# Shaping a minibinder against a Streptomyces helix-turn-helix protein

The target is a helix-turn-helix domain-containing protein from Streptomyces, possibly a single domain of it: MSIPSPADLARRPAPKPPTRPARPASTAASKADSRPPLPVRPRLSAEEAIAPGKLTNKEHFRKTYLFGMRVSRMHPNARLVGHDLMWRAAHATGRIAVNQQPSVETLAASTGLTTGQVNVALNTLHTRGWLQYRVLQEGKRAGTRVMSLAIPAAVLEHIRSLHSEKAPDRRAR

The starting design is a 64-residue minibinder: SDEERKLQIEFNAFLIMAGLKADKDPEFRELYDKYEKLYKAGEVDPEKMKKFVKKYEELYNRKQ

Folding the sequences together gives this model.
């Protein structure tokens, strides 16, 4: 059970924050008297889609993260490692305390995966926006990368759309 | 390089969005499954990444 991982060397800095351009969406067509048909495009740019989504105060980070994992179609190893990381993280923010940062060896032990499989899983989580790294700036451990969790904005938008489909307007009173 | 970085970001976004849509749309599912086969074979290169991004955009636009 070895996983080739030529891609886990390509770690990247955090993507740029998403922007909200004033794009003509399909709803613009409902007002058009003589407007041309709008081209259909993704609402988020590629950079915006991967960047951390912003939850409202009605959304719970841990619940949303785990549901997002469930619908993501990521490799099972990546989802398993993501679940283990979420267990360690603050439920409201996805932050993992510096003194609670797991090693690859710790993750391997807790998931039953090899260290190679864990490294591949961490790379998948990072490249798809489920895992963020920052570098400590101060203290004895300056220069060390620490992990925190994020929900990619595209995933958050997808989850919101699913909730709208299952919660018809009759709930509004 | 900036071009390689931009392509990688576009491809990562493709992976997210096609993966989310694959459950309910057989065309996005087929596209995502094709990616998985190539990934397992170690055959995903920049030219294939460009093709996946282009095909995703074509499917997305057609389904609006």
């Amino acid at each position: 059970m070895s996983i080739p991982s030529p891609a886990d060397l390509a770690r990247r800095p955090a993507p740029k924050p998403p922007t909200r351009p004033a794009r003509p969406a399909s709803t613009a067509a409902s007002k058009a008297d003589s407007r041309p048909p709008l081209p259909v495009r993704p609402r988020l740019s590629a950079e915006e889609a991967i960047a951390p989504g912003k939850l409202t105060n009605k959304e719970h980070f841990r619940k949303t993260y785990l549901f997002g994992m469930r619908v993501s179609r990521m490799h099972p190893n990546a989802r398993l490692v993501g679940h283990d990381l979420m267990w360690r993280a603050a439920h409201a923010t996805g932050r993992i305390a510096v003194n609670q940062q797991p090693s690859v060896e710790t993750l391997a032990a807790s998931t039953g995966l090899t260290t190679g499989q864990v490294n591949v899983a961490l790379n998948t989580l990072h490249t798809r926006g489920w895992l963020q790294y920052r570098v400590l700036q101060e203290g004895k451990r300056a220069g060390t990368r620490v992990m925190s969790l994020a929900i990619p904005a595209a995933v958050l938008e997808h989850i919101r759309s699913l909730h709208s489909e299952k919660a018809p307007d009759r709930r509004a009173r | 390089s900036d071009e390689e970085r931009k392509l990688q970001i576009e491809f990562n976004a493709f992976l997210i969005m096609a993966g989310l849509k694959a459950d309910k749309d057989p065309e996005f599912r087929e596209l995502y499954d094709k990616y998985e086969k190539l990934y397992k074979a170690g055959e995903v290169d920049p030219e294939k990444m460009k093709k996946f991004v282009k095909k995703y955009e074509e499917l997305y636009n057609r389904k609006q």

Every structure and outcome here is computed, and none comes from a binding measurement.

The site mixes small and nonpolar target residues, including A46, I50, V71 and V155, with two arginines, R73 in a loop and R128 in a helix. Helix 1 of the starting binder lays I9, A13, L15, I16 and L20 along this surface. From helix 2, binder Y32 hydrogen-bonds to R128 and the backbone of R73, while binder D33 forms a salt bridge with R73.

## 1. D23F

Assuming the binder acquires D23F, the complex is predicted to be less stable than with the starting design. D23, on helix 1, only grazes target R73, and phenylalanine finds no steady partner. The binder shifts: its E36 gains a salt bridge with target R128, but its A13 and A22 leave target I50 and R73. Removing a negative charge near an arginine may be the cost. The starting design stays.

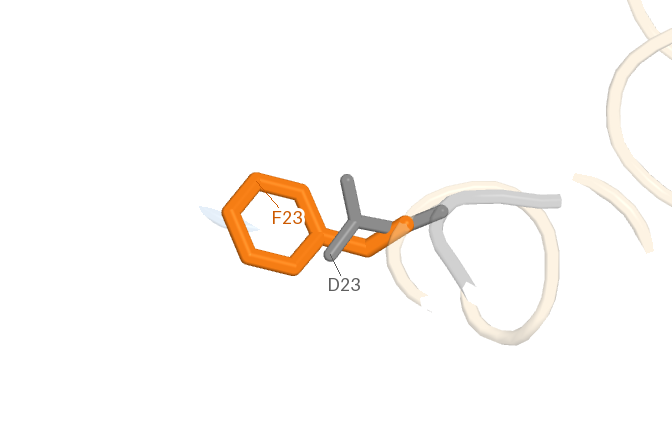
Close-up of D23F, with the old side chain gray and the new one orange; target residues, blue in other close-ups, are too distant to be drawn. Throughout, dashed lines are the polar contacts of just the one model drawn; a bond that most other predictions lack is treated as absent in the text.

## 2. Y39M

Carrying Y39M, the binder is expected to bind about as well as the starting design. On helix 2, the tyrosine just brushes target V120, and methionine is equally marginal against target H75. One glancing contact replaces another, presumably with little at stake. The edit is not kept.

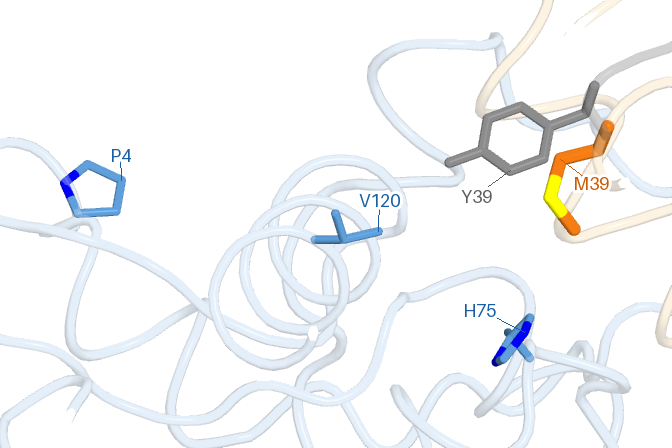
Y39M, with target P4, H75 and V120.

## 3. E10Q and Y32H

Placed together in the starting design, E10Q and Y32H seem favorable to predicted binding. Binder Q10, on helix 1, rests against target A46 as the glutamate did, minus the charge. Binder H32 still lies against target R73 and hydrogen-bonds to its backbone, but gives up the bond to R128.

Helix 1 also trades contacts: N12, I16 and M17 pick up target R128, M74 and A49, respectively, while A13 and I16 leave target I50. That repacking may help, though neither edit can be credited alone. Both are carried forward.

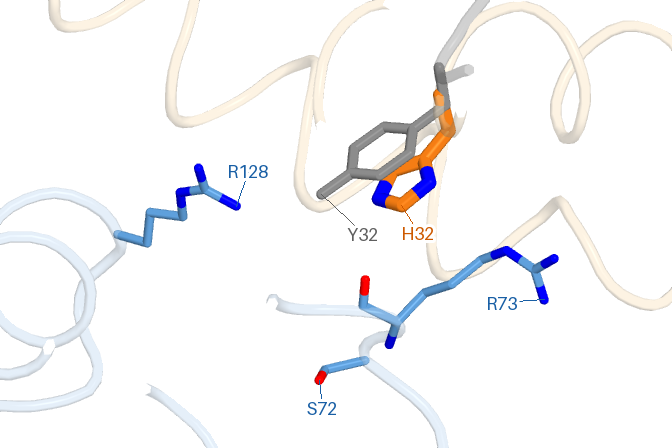
Y32H, with target S72, R73 and R128.

## 4. I16V and E36D

With I16V and E36D in place, the modelled binder falls far short of the best design so far. Each side chain loses a carbon, and the pose shifts. Binder V16 keeps target R128 but loses M74. On helix 2, D36 retains the salt bridge with R128, yet lacks the glutamate's contact with M74 and its hydrogen bond to the target H75 backbone. Insufficient reach toward that loop is a plausible cause, although the edits are not separated here. The pair is dropped.

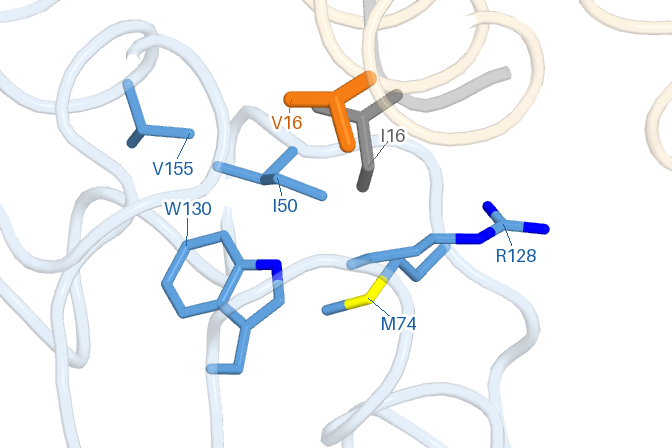
I16V, with target I50, M74, R128, W130 and V155.

## 5. E36H and Y39T

Modelling suggests that with E36H and Y39T the binder loses affinity relative to the best design so far. Binder H36 touches target M74 and H75, but makes neither the backbone hydrogen bond nor the R128 salt bridge. Binder Y39, which by now lies against target T124 and hydrogen-bonds to it, becomes a threonine that only skims R128. Binder D33 also loses its salt bridge with target R73. This thinning of helix 2's polar contacts probably explains the loss, and neither edit is kept.

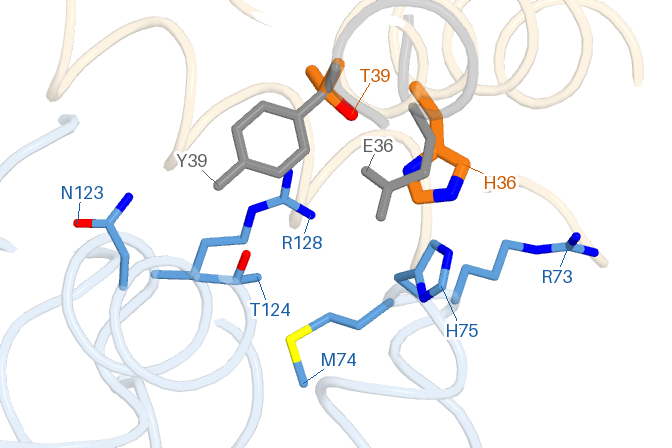
E36H and Y39T, with target R73, M74, H75, N123, T124 and R128.

## 6. K40H

The predicted grip of the K40H variant is tighter than that of the best design so far. The lysine, on helix 2, leaned only on target H75; histidine keeps that contact, adds V120 and hydrogen-bonds to T124. The pose shifts, bringing hydrogen bonds from binder N12 and Y39 to target T127 and N123, while binder M17 and A22 lose contacts. A ring seems to fit this patch better than a flexible, charged chain. K40H is carried forward.

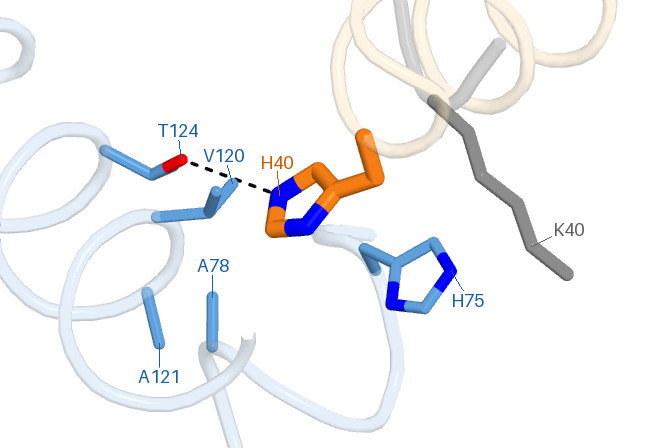
K40H, with target H75, A78, V120, A121 and T124.

## 7. N12Q and H40Y

If the binder takes on N12Q and H40Y, the computed complex is about as stable as with the best design so far. On helix 1, Q12 stays against target T127 and R128 but hydrogen-bonds only to R128. Binder Y40 covers target H75, V120 and T124 without histidine's hydrogen bond, suggesting that ring packing matters more there than the bond. Neither edit is adopted.

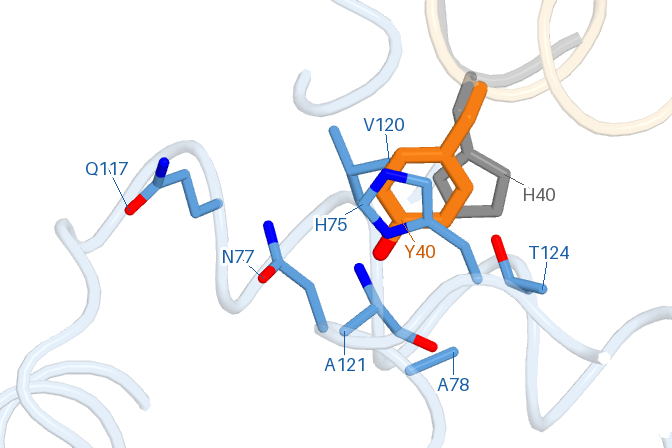
H40Y, with the old binder laid onto the new pose, among target H75, N77, A78, Q117, V120, A121 and T124.

## 8. Q10I and I16Q

Carrying Q10I and I16Q, the binder is predicted to be about as strong as the best design so far. In a shifted pose, binder I10 sits more fully against target A46. Binder Q16 gives up target P152, contacts R128, W130 and V155, and hydrogen-bonds to W130 and the R128 backbone. The new bonds may only repay the cost of stripping water from the amide. The edits are left behind.

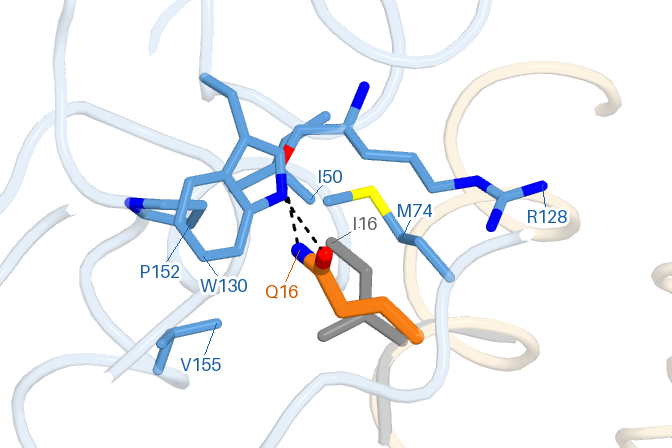
I16Q, with the old binder laid onto the new pose, among target I50, M74, R128, W130, P152 and V155.

## 9. I9N and L20V

In the best design so far, I9N and L20V appear unfavorable to modelled binding. Binder I9 lay against target A46 and E47; as the pose shifts, asparagine meets I50 instead. Binder L20 spanned target V71, V155 and H158, whereas valine reaches only H158. Both edits remove nonpolar surface from helix 1, so either could be responsible. Both are discarded.

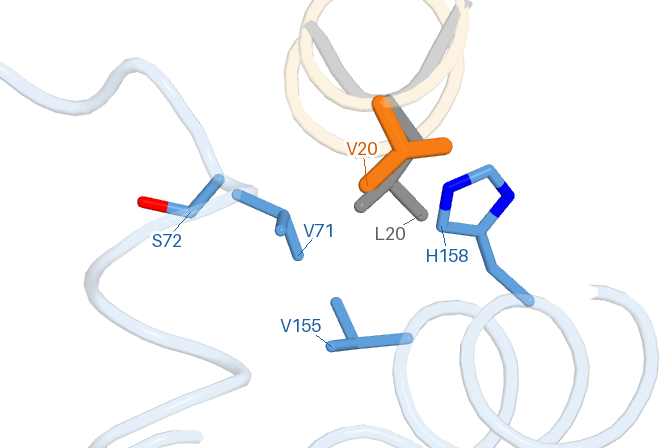
L20V, with the old binder laid onto the new pose, beside target V71, S72, V155 and H158.

## 10. R29A

With R29A in place, the binder roughly matches the best design so far in predicted binding. R29, on helix 2, holds a positive charge close to target R73 but also rests against it. Alanine removes the repulsion and most of the contact, while binder A22 regains R73. These effects may cancel, and R29 stays.

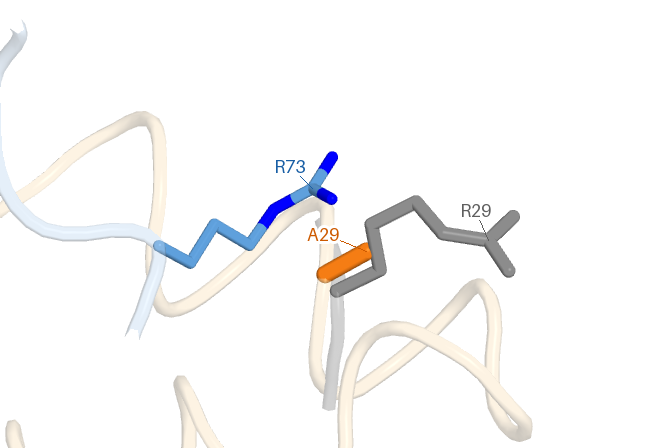
R29A, with target R73.

## 11. I16V and M17Y

Modelling suggests that with I16V and M17Y the binder gains affinity over the best design so far. Binder V16 keeps target R128 and loses P152. Next door on helix 1, M17 only grazed target L44, A49 and A154, whereas tyrosine settles against both alanines as the pose shifts.

Alanines leave room for a broad ring, which makes the tyrosine a plausible contributor, though it is not tested alone. Valine's presence here also casts suspicion on E36D in design 4, albeit in a different background. Both new edits are carried forward.

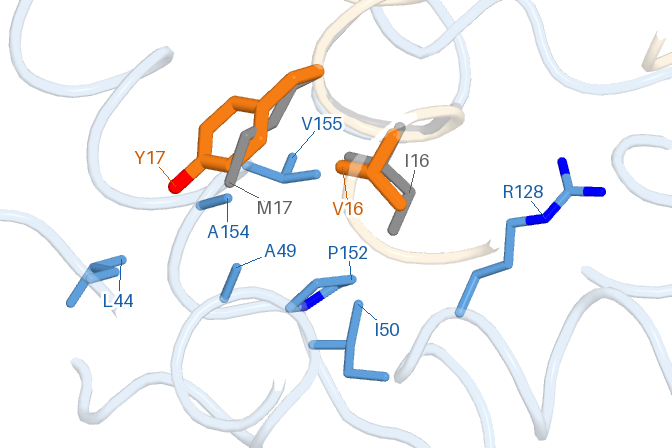
I16V and M17Y, with target L44, A49, I50, R128, P152, A154 and V155.

## 12. A13V and D33E

With A13V and D33E, the computed grip loosens relative to the best design so far. On helix 1, V13 adds target I50 to the existing A46 contact. On helix 2, E33 keeps its charge but loses the salt bridge with target R73, which pairs with binder D23 instead. The longer acid may be poorly placed, or valine may be unwelcome, since it favors helices less than alanine does. Neither edit is kept.

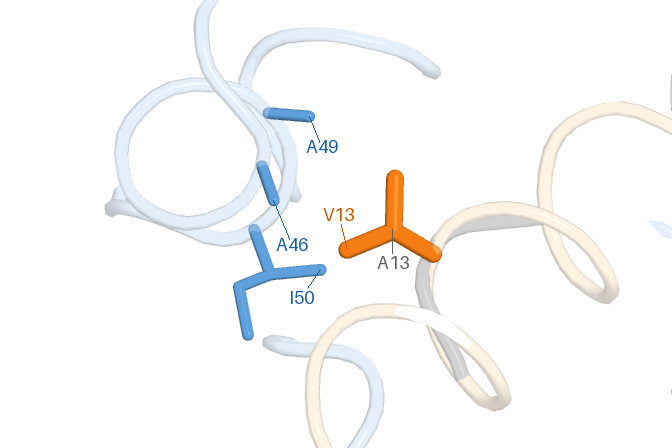
A13V, with the old binder laid onto the new pose, beside target A46, A49 and I50.

## 13. H32F

Assuming the best design so far acquires H32F, the complex is expected to stay about as stable. Phenylalanine still lies against target R73 but cannot hydrogen-bond to its backbone, and binder N12 loses its bonds to target T127 and R128. Ring contact may be enough at position 32, with those bonds adding little net benefit. H32 remains.

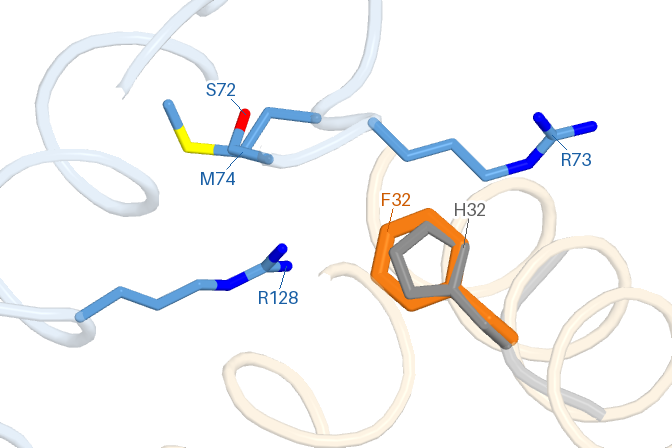
H32F, with the old binder laid onto the new pose, beside target S72, R73, M74 and R128.

## 14. Y60E

Carrying Y60E, the binder is predicted to bind much like the best design so far. Y60 sits on helix 3, in fleeting contact with target R43, and glutamate makes no lasting contact despite its complementary charge. The position is probably too peripheral to matter, and the edit is not retained.

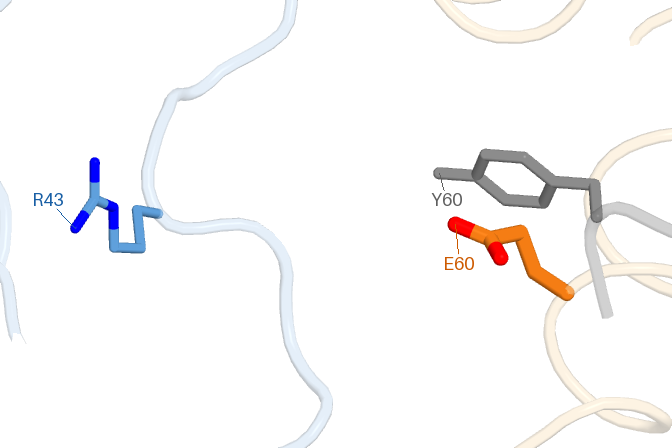
Y60E, with target R43.

## 15. Y39Q

Placed in the best design so far, Y39Q seems inconsequential for predicted binding. The tyrosine hydrogen-bonded to target N123 and leaned on T124; glutamine bonds to R128 instead. Binder H40 gains a hydrogen bond to target H75, while binder N12 loses those to T127 and R128. The exchange appears roughly even, and Y39 stays.

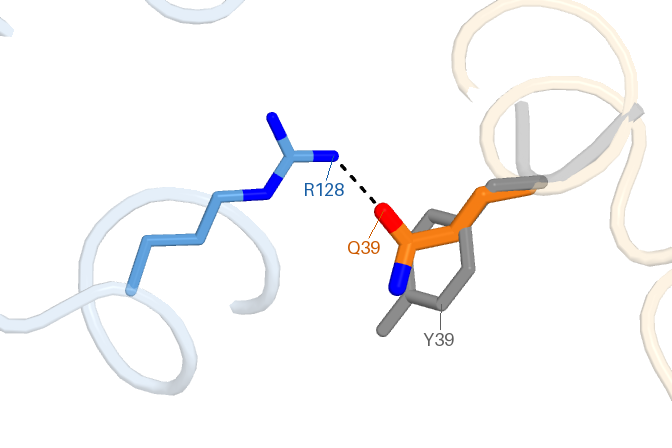
Y39Q, with the old binder laid onto the new pose, beside target R128.

## 16. G19L and H32L

With G19L and H32L in place, the modelled binder badly underperforms the best design so far. It cannot be placed reliably on the target, so there are no new contacts to interpret. Beforehand, G19 on helix 1 lay just within reach of target V71, S72 and R73, and binder H32 held R73. Leucine may not fit where glycine did, and losing the ring at 32 could also hurt. Both edits are rejected.

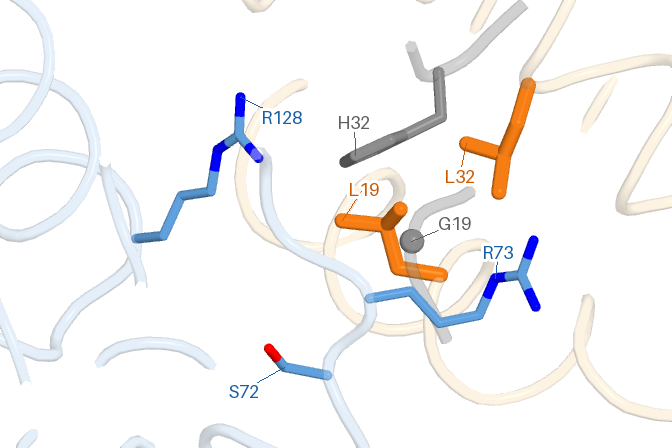
G19L and H32L, with target S72, R73 and R128.

## What this target wants from a binder

The overall best is design 11, which carries E10Q, I16V, M17Y, Y32H and K40H. It is predicted to bind far better than the start, through a confidently modelled interface.

Its sequence is: SDEERKLQIQFNAFLVYAGLKADKDPEFRELHDKYEKLYHAGEVDPEKMKKFVKKYEELYNRKQ

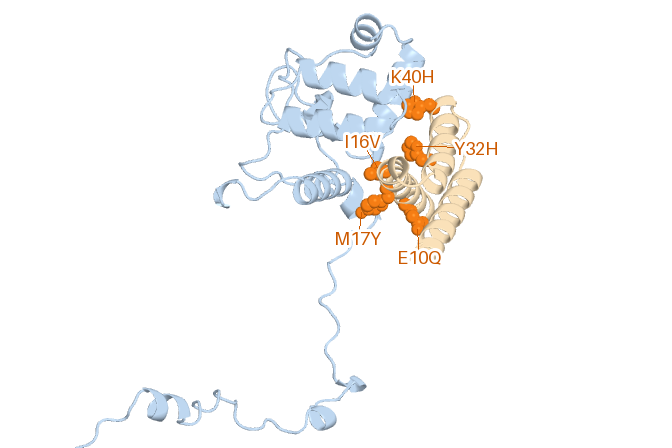
The whole final complex, with the target pale blue, the binder pale orange and the side chains that differ from the start as orange spheres.

On binder helix 1, the predictions favor a largely nonpolar face: I9 and a small A13 against target A46, Y17 over A49 and A154, and L20 spanning V71, V155 and H158. Binder N12, L15 and V16 gather around target R128, with some latitude at 12 and 16.

On helix 2, they favor rings and acids of the proper length. A ring at 32 meets target R73, and one at 40 covers H75, V120 and T124. Aspartate at 33 pairs with R73, while glutamate at 36 reaches both R128 and the H75 backbone. Binder positions 29 and 39, like 60 on helix 3, tolerate the single edits tried.

The predictions argue against phenylalanine at 23, smaller side chains at 9 and 20, valine at 13, altered acids at 33 and 36, and leucines at 19 and 32. All but the first of these cautions come from paired edits, so individual blame remains uncertain.